A binder to the single-stranded DNA-binding protein from Sphingomonadales faced a mixed chemical problem. The site, built from strands and loops, placed aromatic rings among acidic and basic side chains, so covering its nonpolar surface also meant displacing water from polar groups.

The target sequence was: MSNTVHLTGRIGSDIGTFGNGNNGGCYFRFVTSKTKLVDNKPVKDANGYNETYDQWHNIKVFGGLAKAVANHKKKGERLYIRGELRYSTYEKGGDTHEKAEIVADEVEFL

The starting design, a 66-residue minibinder, was: DSREERVLLRFQRRLAHDDDLQRAVRSLANARLSGDAKRRIRIAMEWRHGDDPEFLEEFDREFLEQ

Here is the predicted structure of the unmutated complex.
């Protein structure tokens, strides 16, 4: 059984941290973009750039890997992330909401 | 201090059930709330509620503004 997600994108928020040293972690929002295609051809915006679909992801990292990310990267910078997709649910106003997050097990600085 | 703590308590029910995130926010709140601590708490709120601009506006108004 496998649960693996591979993302290449940009850090979309400031990086938060929790815990201390080896028992801590970090978290940040992450954006991935995919070029829009019509009939297998890129769609251009008014400025001549490719239009994209942007998706936002919630990333959590633990331990020494989190230290490396938090110490060496910041908002706007690129990363490759491999991790496990996890879901949690919560109640708000009588409705059930889901929130996805990715717990990274590998990060490459790009 | 006391006002900021009451505001955080009110918003805690809207925090994610993520124990690590809640522990981080409580640790920052237990330390005397400085501008840096408030900024770090705001980062946590954006991580969980970044898709809810109404929530973030309410939080910013009640927690970060005078």
């Amino acid at each position: 059984m496998s649960n693996t997600v591979h993302l290449t994108g940009r850090i979309g928020s400031d990086i938060g941290t929790f815990g201390n040293g080896n028992n801590g972690g970090c978290y940040f929002r992450f954006v991935t973009s995919k070029t829009k295609l019509v009939d297998n051809k890129p769609v251009k915006d008014a400025n001549g750039y490719n239009e994209t679909y942007d998706q936002w992801h919630n990333i959590k990292v633990f331990g020494g890997l989190a230290k490396a990310v938090a110490n060496h990267k910041k908002k706007g910078e690129r990363l490759y992330i491999r991790g496990e997709l996890r879901y949690s649910t919560y109640e708000k106003g009588g409705d059930t909401h889901e929130k996805a997050e990715i717990v990274a097990d590998e990060v490459e600085f790009l | 201090d006391s006002r900021e703590e009451r505001v955080l308590l009110r918003f805690q029910r809207r925090l994610a059930h993520d124990d690590d995130l809640q522990r981080a926010v409580r640790s920052l709140a237990n330390a005397r709330l400085s501008g840096d601590a408030k900024r770090r708490i705001r980062i946590a709120m954006e991580w969980r509620h970044g898709d809810d601009p109404e929530f973030l506006e309410e939080f910013d108004r009640e927690f970060l503004e005078q």

All structures and outcomes described here were predicted by a structural model and remain unverified by experiment. Each binder mutant was compared with its parent sequence, the best design up to that point.

## D20S

Binder loop residue D20 had no stable target contact. The D20S complex was predicted to be tighter than the starting one, and the substitution was kept. S20 made no stable contact either, but the binder shifted: its L15 met target K92 and G93, and its A16 met target E91, while its A44 left target Y27. The benefit was probably indirect, perhaps through altered loop geometry.

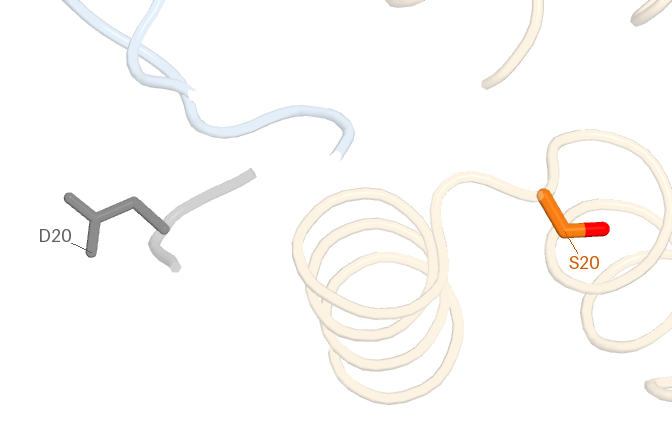
D20S, with the old binder overlaid on the new pose, the old side chain gray and the new orange; target residues, blue elsewhere, are too distant to appear. Here and below, any dashes link polar atoms that lie close in one sampled model; only those that persist from model to model count as bonds in the text.

## L15M, D19V and F55L

Binder L15 and F55 lay against target K92; L15 also shared a backbone hydrogen bond with target G93, which binder D19 grazed. This mutant showed a computed loss in affinity and was discarded. None of the new residues held a lasting contact, suggesting that the grip around target K92 had mattered.

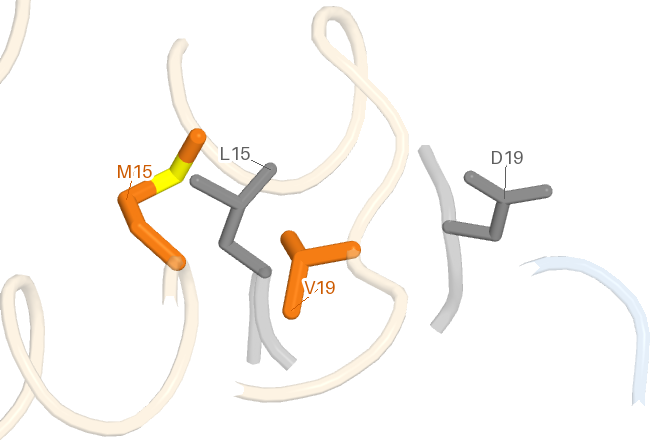
L15M and D19V, with the old binder overlaid on the new pose and no target residue nearby.

## D19G, Q22R and W47Y

Binder D19 grazed target G93, and binder Q22 lacked a partner. W47, on binder helix 3, contacted target Y27, F28, N58, K60 and E101 and hydrogen-bonded to the target I59 backbone. Predicted binding improved, and all three substitutions were retained. Y47 preserved the I59 bond and added one to target E101, plausibly because a hydroxyl can both donate and accept. G19 and R22 gained no contacts.

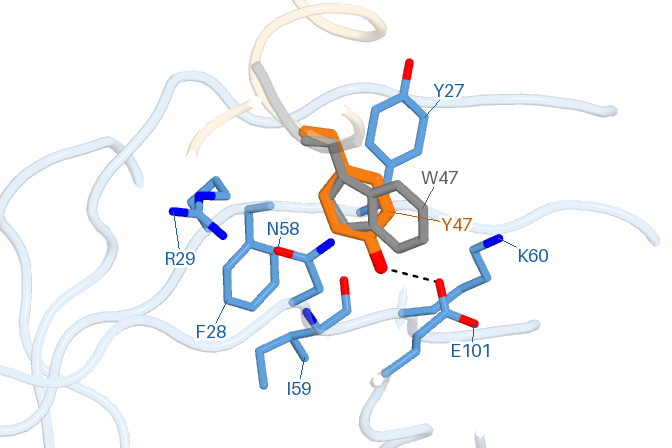
W47Y among target Y27, F28, N58, I59 and E101.

## R48Q and H49Y

On binder helix 3, the R48 backbone bonded to target K99, while H49 had no regular partner. Modelled binding probably improved, and this mutant became the parent sequence. Q48 kept the bond and settled against K99, while Y49 met target Y90. Removing positive charge beside a lysine and adding aromatic contact could each have helped.

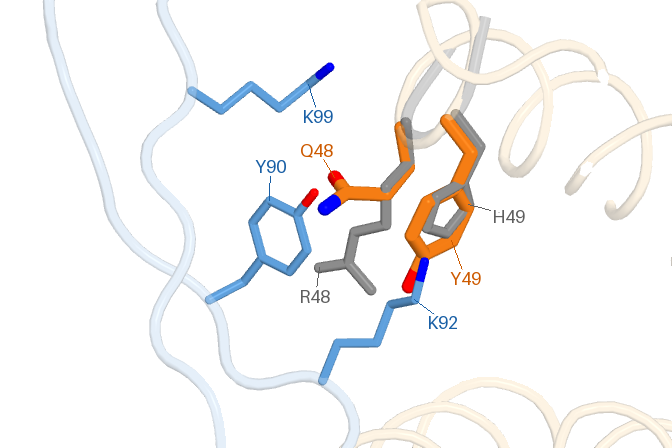
R48Q and H49Y beside target Y90, K92 and K99.

## I43F, Q48R and Y49S

Along binder helix 3, I43 touched target D14 and Y27, Q48 touched target K99, and Y49 touched target Y90. The mutant was expected to bind far less tightly and was rejected. It could not be placed reliably, so crowding by F43, restored charge at R48 and loss of the Y49 ring remained conjectures.

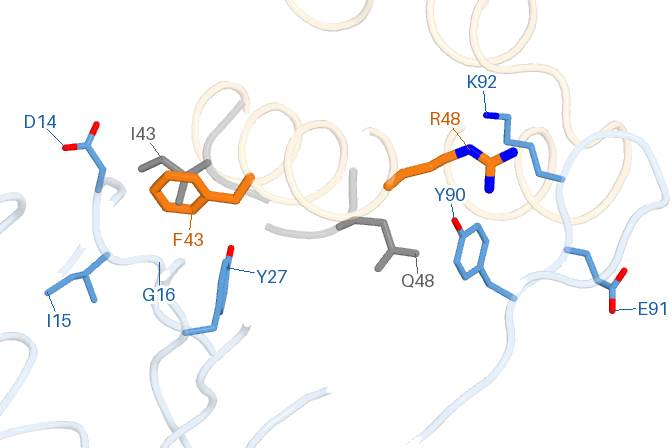
I43F and Q48R overlaid on the earlier pose, near target D14, Y27 and Y90.

## I43N, E46R and R61E

Binder I43 rested on target D14 and Y27, binder E46 skimmed target G12, S13 and R29, and binder R61 made no stable contact. The modelled complex was likely looser, so the parent sequence stood. N43 bonded to the D14 backbone but lost Y27, while R46 approached target R29 and K75, where like charges probably repelled.

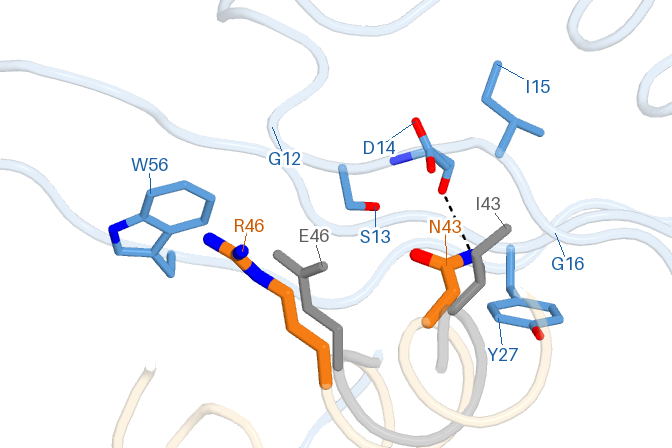
I43N and E46R near target G12, S13, D14 and Y27.

## Y47F

Binder Y47 hydrogen-bonded to target E101 and the target I59 backbone. The Y47F complex was predicted to be weaker, and tyrosine stayed. F47 occupied the same pocket but lost those bonds, along with its backbone bonds to target N58 and K99. Because only the hydroxyl was removed, this mutant pointed directly to its value.

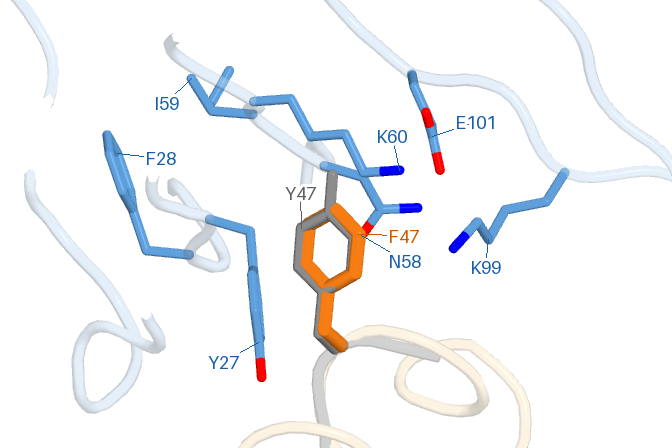
Y47F among target Y27, F28, N58, I59 and E101.

## D51A

Binder loop residue D51 formed a salt bridge with target R29. D51A gave a large computed loss in affinity and was dropped. No dependable binding geometry emerged, suggesting that the charge pair, which alanine cannot form, had anchored the loop.

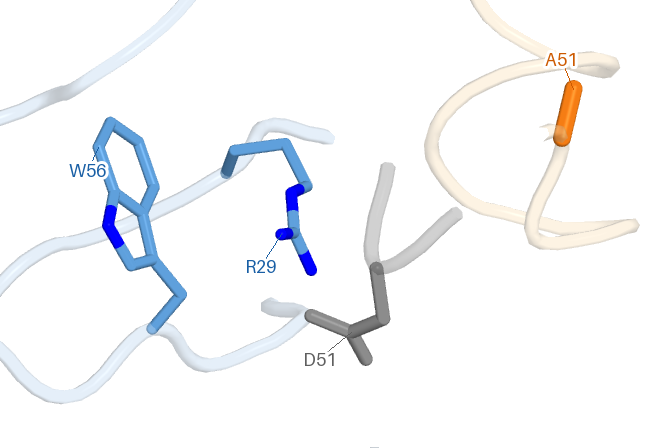
D51A overlaid on the earlier pose, beside target R29 and W56.

## A44S, E46P and F55D

Binder A44 and E46 brushed target Y27 and R29, respectively, and binder F55 leaned on target K92. Predicted binding deteriorated sharply, and none of the substitutions was kept. The binder's placement became uncertain; proline may have disrupted helix 3, although the added polarity of S44 and D55 could also have contributed.

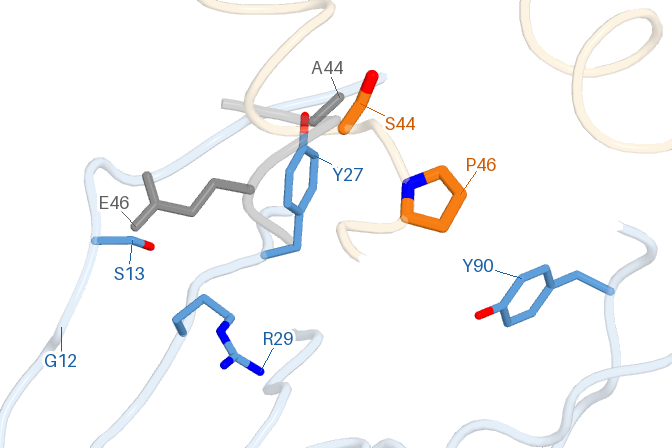
E46P and A44S overlaid on the earlier pose, near target G12, S13, Y27 and R29.

## A16L

On binder helix 1, A16 touched target E91 and shared backbone hydrogen bonds with target G93 and G94. Modelled binding improved greatly with A16L, which entered the parent sequence. L16 lay against target Y27 instead, and binder Q12 gained hydrogen bonds to Y27 and the target T17 backbone. The larger nonpolar side chain apparently reseated the helix on the aromatic ring.

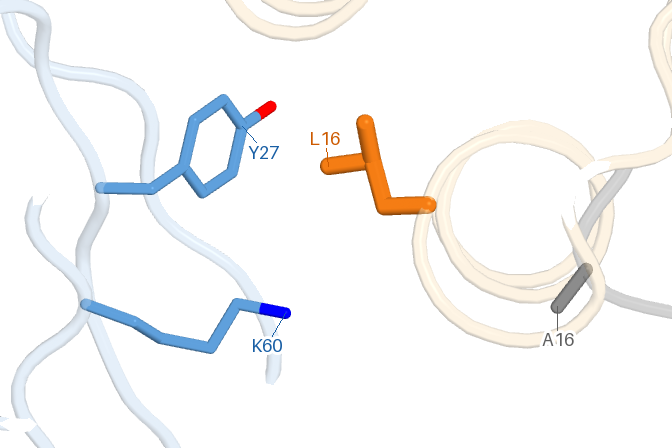
A16L beside target Y27 and K60, with the old binder overlaid on the new pose.

## Q12M and G50Q

Binder Q12 bonded to target T17 and Y27, while binder loop residue G50 scarcely reached target R29. The mutant was expected to bind much more weakly and was set aside. Q50 hydrogen-bonded to R29, but M12 only grazed Y27, and binder Y47 lost its bonds to target N58 and I59. These losses presumably outweighed the new contact.

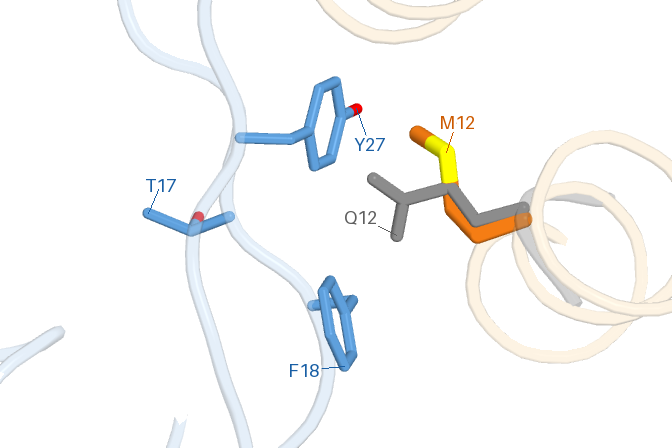
Q12M near target T17, F18 and Y27.

## Y47W, Q48K and D51E

Binder Y47 bonded to target I59 and E101, binder Q48 engaged target Y90 and K99, and binder D51 paired with target R29. The computed complex was likely looser, leaving the parent sequence unchanged. W47 exchanged the E101 hydrogen bond for one to the target F28 backbone, while K48 and E51 added salt bridges to E101 and K99, respectively. These seemingly favorable contacts did not explain the result.

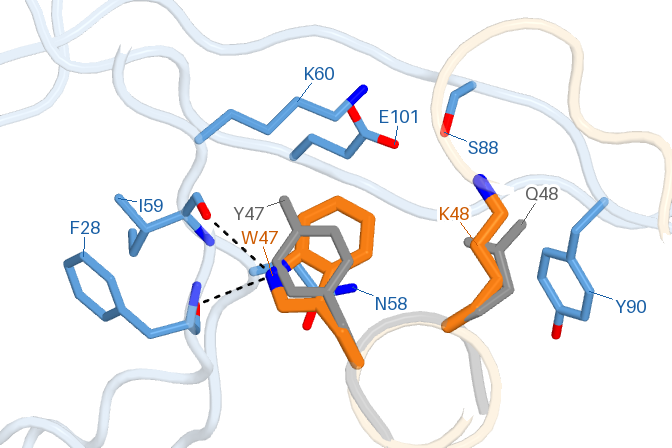
Y47W and Q48K among target F28, I59, Y90 and E101.

## G19D, R22Q and Y47F

The backbones of binder G19 and R22 by now bonded to target E91, and binder Y47 still held target I59 and E101. The mutant complex was predicted to be less tight and was not pursued. D19 touched target T89, but the hydrogen bonds to E91, I59 and E101 disappeared. The missing hydroxyl probably contributed, as with Y47F alone.

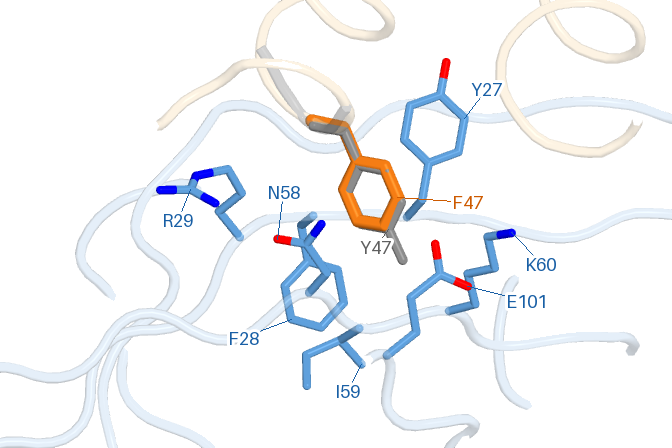
Y47F beside target Y27, F28, N58, I59 and K60.

## Y49W, G50E and D52E

Binder Y49 contacted target Y90, E91 and K92; in the following binder loop, G50 brushed target R29 and D52 formed a salt bridge with target K92. A large loss in affinity was computed, and the mutant was discarded. Without a credible complex, excess bulk and lost glycine flexibility were only possible explanations.

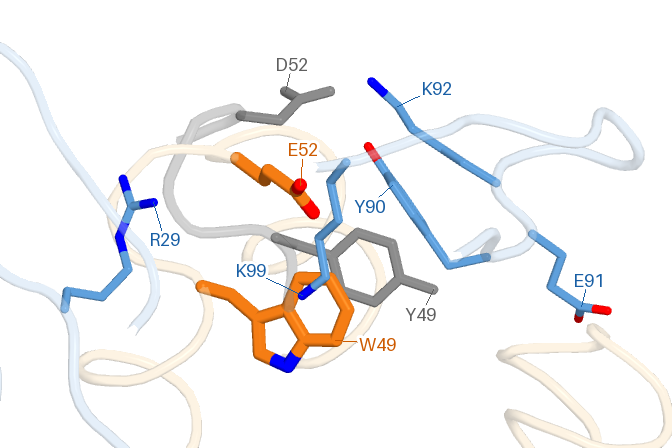
Y49W and D52E overlaid on the earlier pose, near target Y90, E91 and K92.

## Y47L and D51Q

Binder Y47 filled the pocket beside target Y27 and F28, and binder D51 paired with target R29. Predicted binding deteriorated severely, so both residues stayed. The mutant had no trustworthy orientation, consistent with removing the ring, hydroxyl and negative charge together.

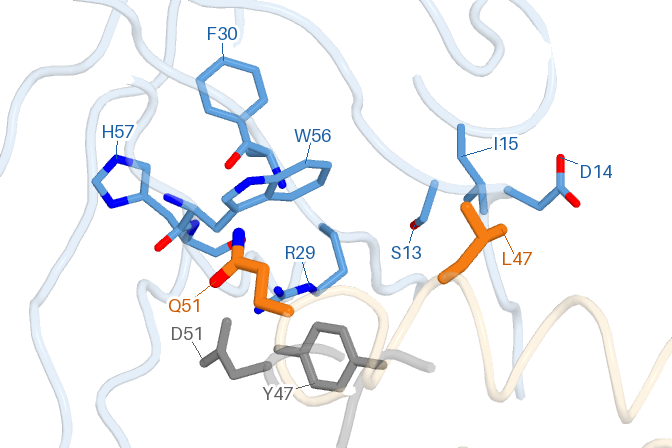
Y47L and D51Q overlaid on the earlier pose, near target D14, R29 and W56.

## A29V and N30G

Binder loop residues A29 and N30 had no lasting target contacts. Modelled binding probably remained about the same, and the parent sequence was retained. V29 and G30 likewise found no partners, which may explain the tolerance.

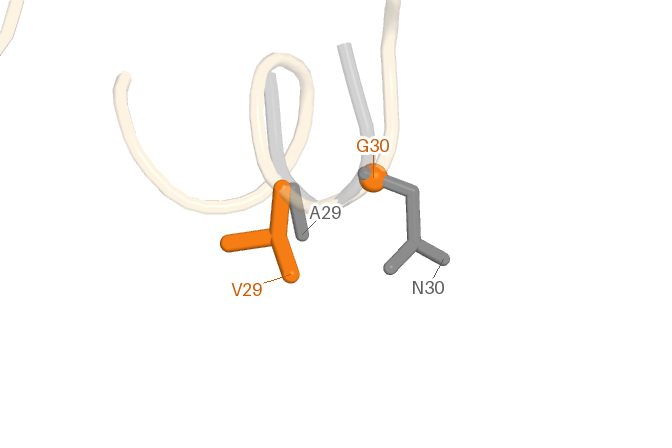
A29V and N30G, with no target residue close enough to show.

## The resulting design

The best design carried A16L, D19G, D20S, Q22R, W47Y, R48Q and H49Y, and was predicted to bind far better than the start.

Its sequence was: DSREERVLLRFQRRLLHDGSLRRAVRSLANARLSGDAKRRIRIAMEYQYGDDPEFLEEFDREFLEQ

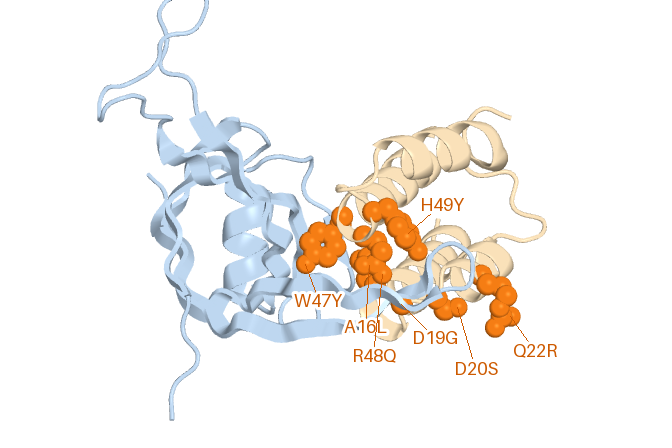
The final complex, with the target pale blue, the binder pale orange and the substituted side chains as orange spheres.

The predictions favored three binder side chains most clearly, each tested by a single substitution: leucine at 16 against target Y27, tyrosine at 47 bonding to target I59 and E101, and aspartate at 51 paired with target R29. Serine at binder position 20 also helped, apparently indirectly.

With less certainty, they favored binder Q12 for hydrogen bonds to target T17 and Y27, nonpolar I43 beside target D14, neutral Q48 beside target K99, and aromatic Y49 on target Y90. Binder D52 and F55 flanked target K92, while the backbone around binder G19 and R22 held target E91.

They disfavored removing the hydroxyl at binder position 47 or the charge at 51 and, judging only from combined substitutions, placing arginine or proline at 46 or replacing glycine at 50. Extra salt bridges did not by themselves ensure tighter predicted binding.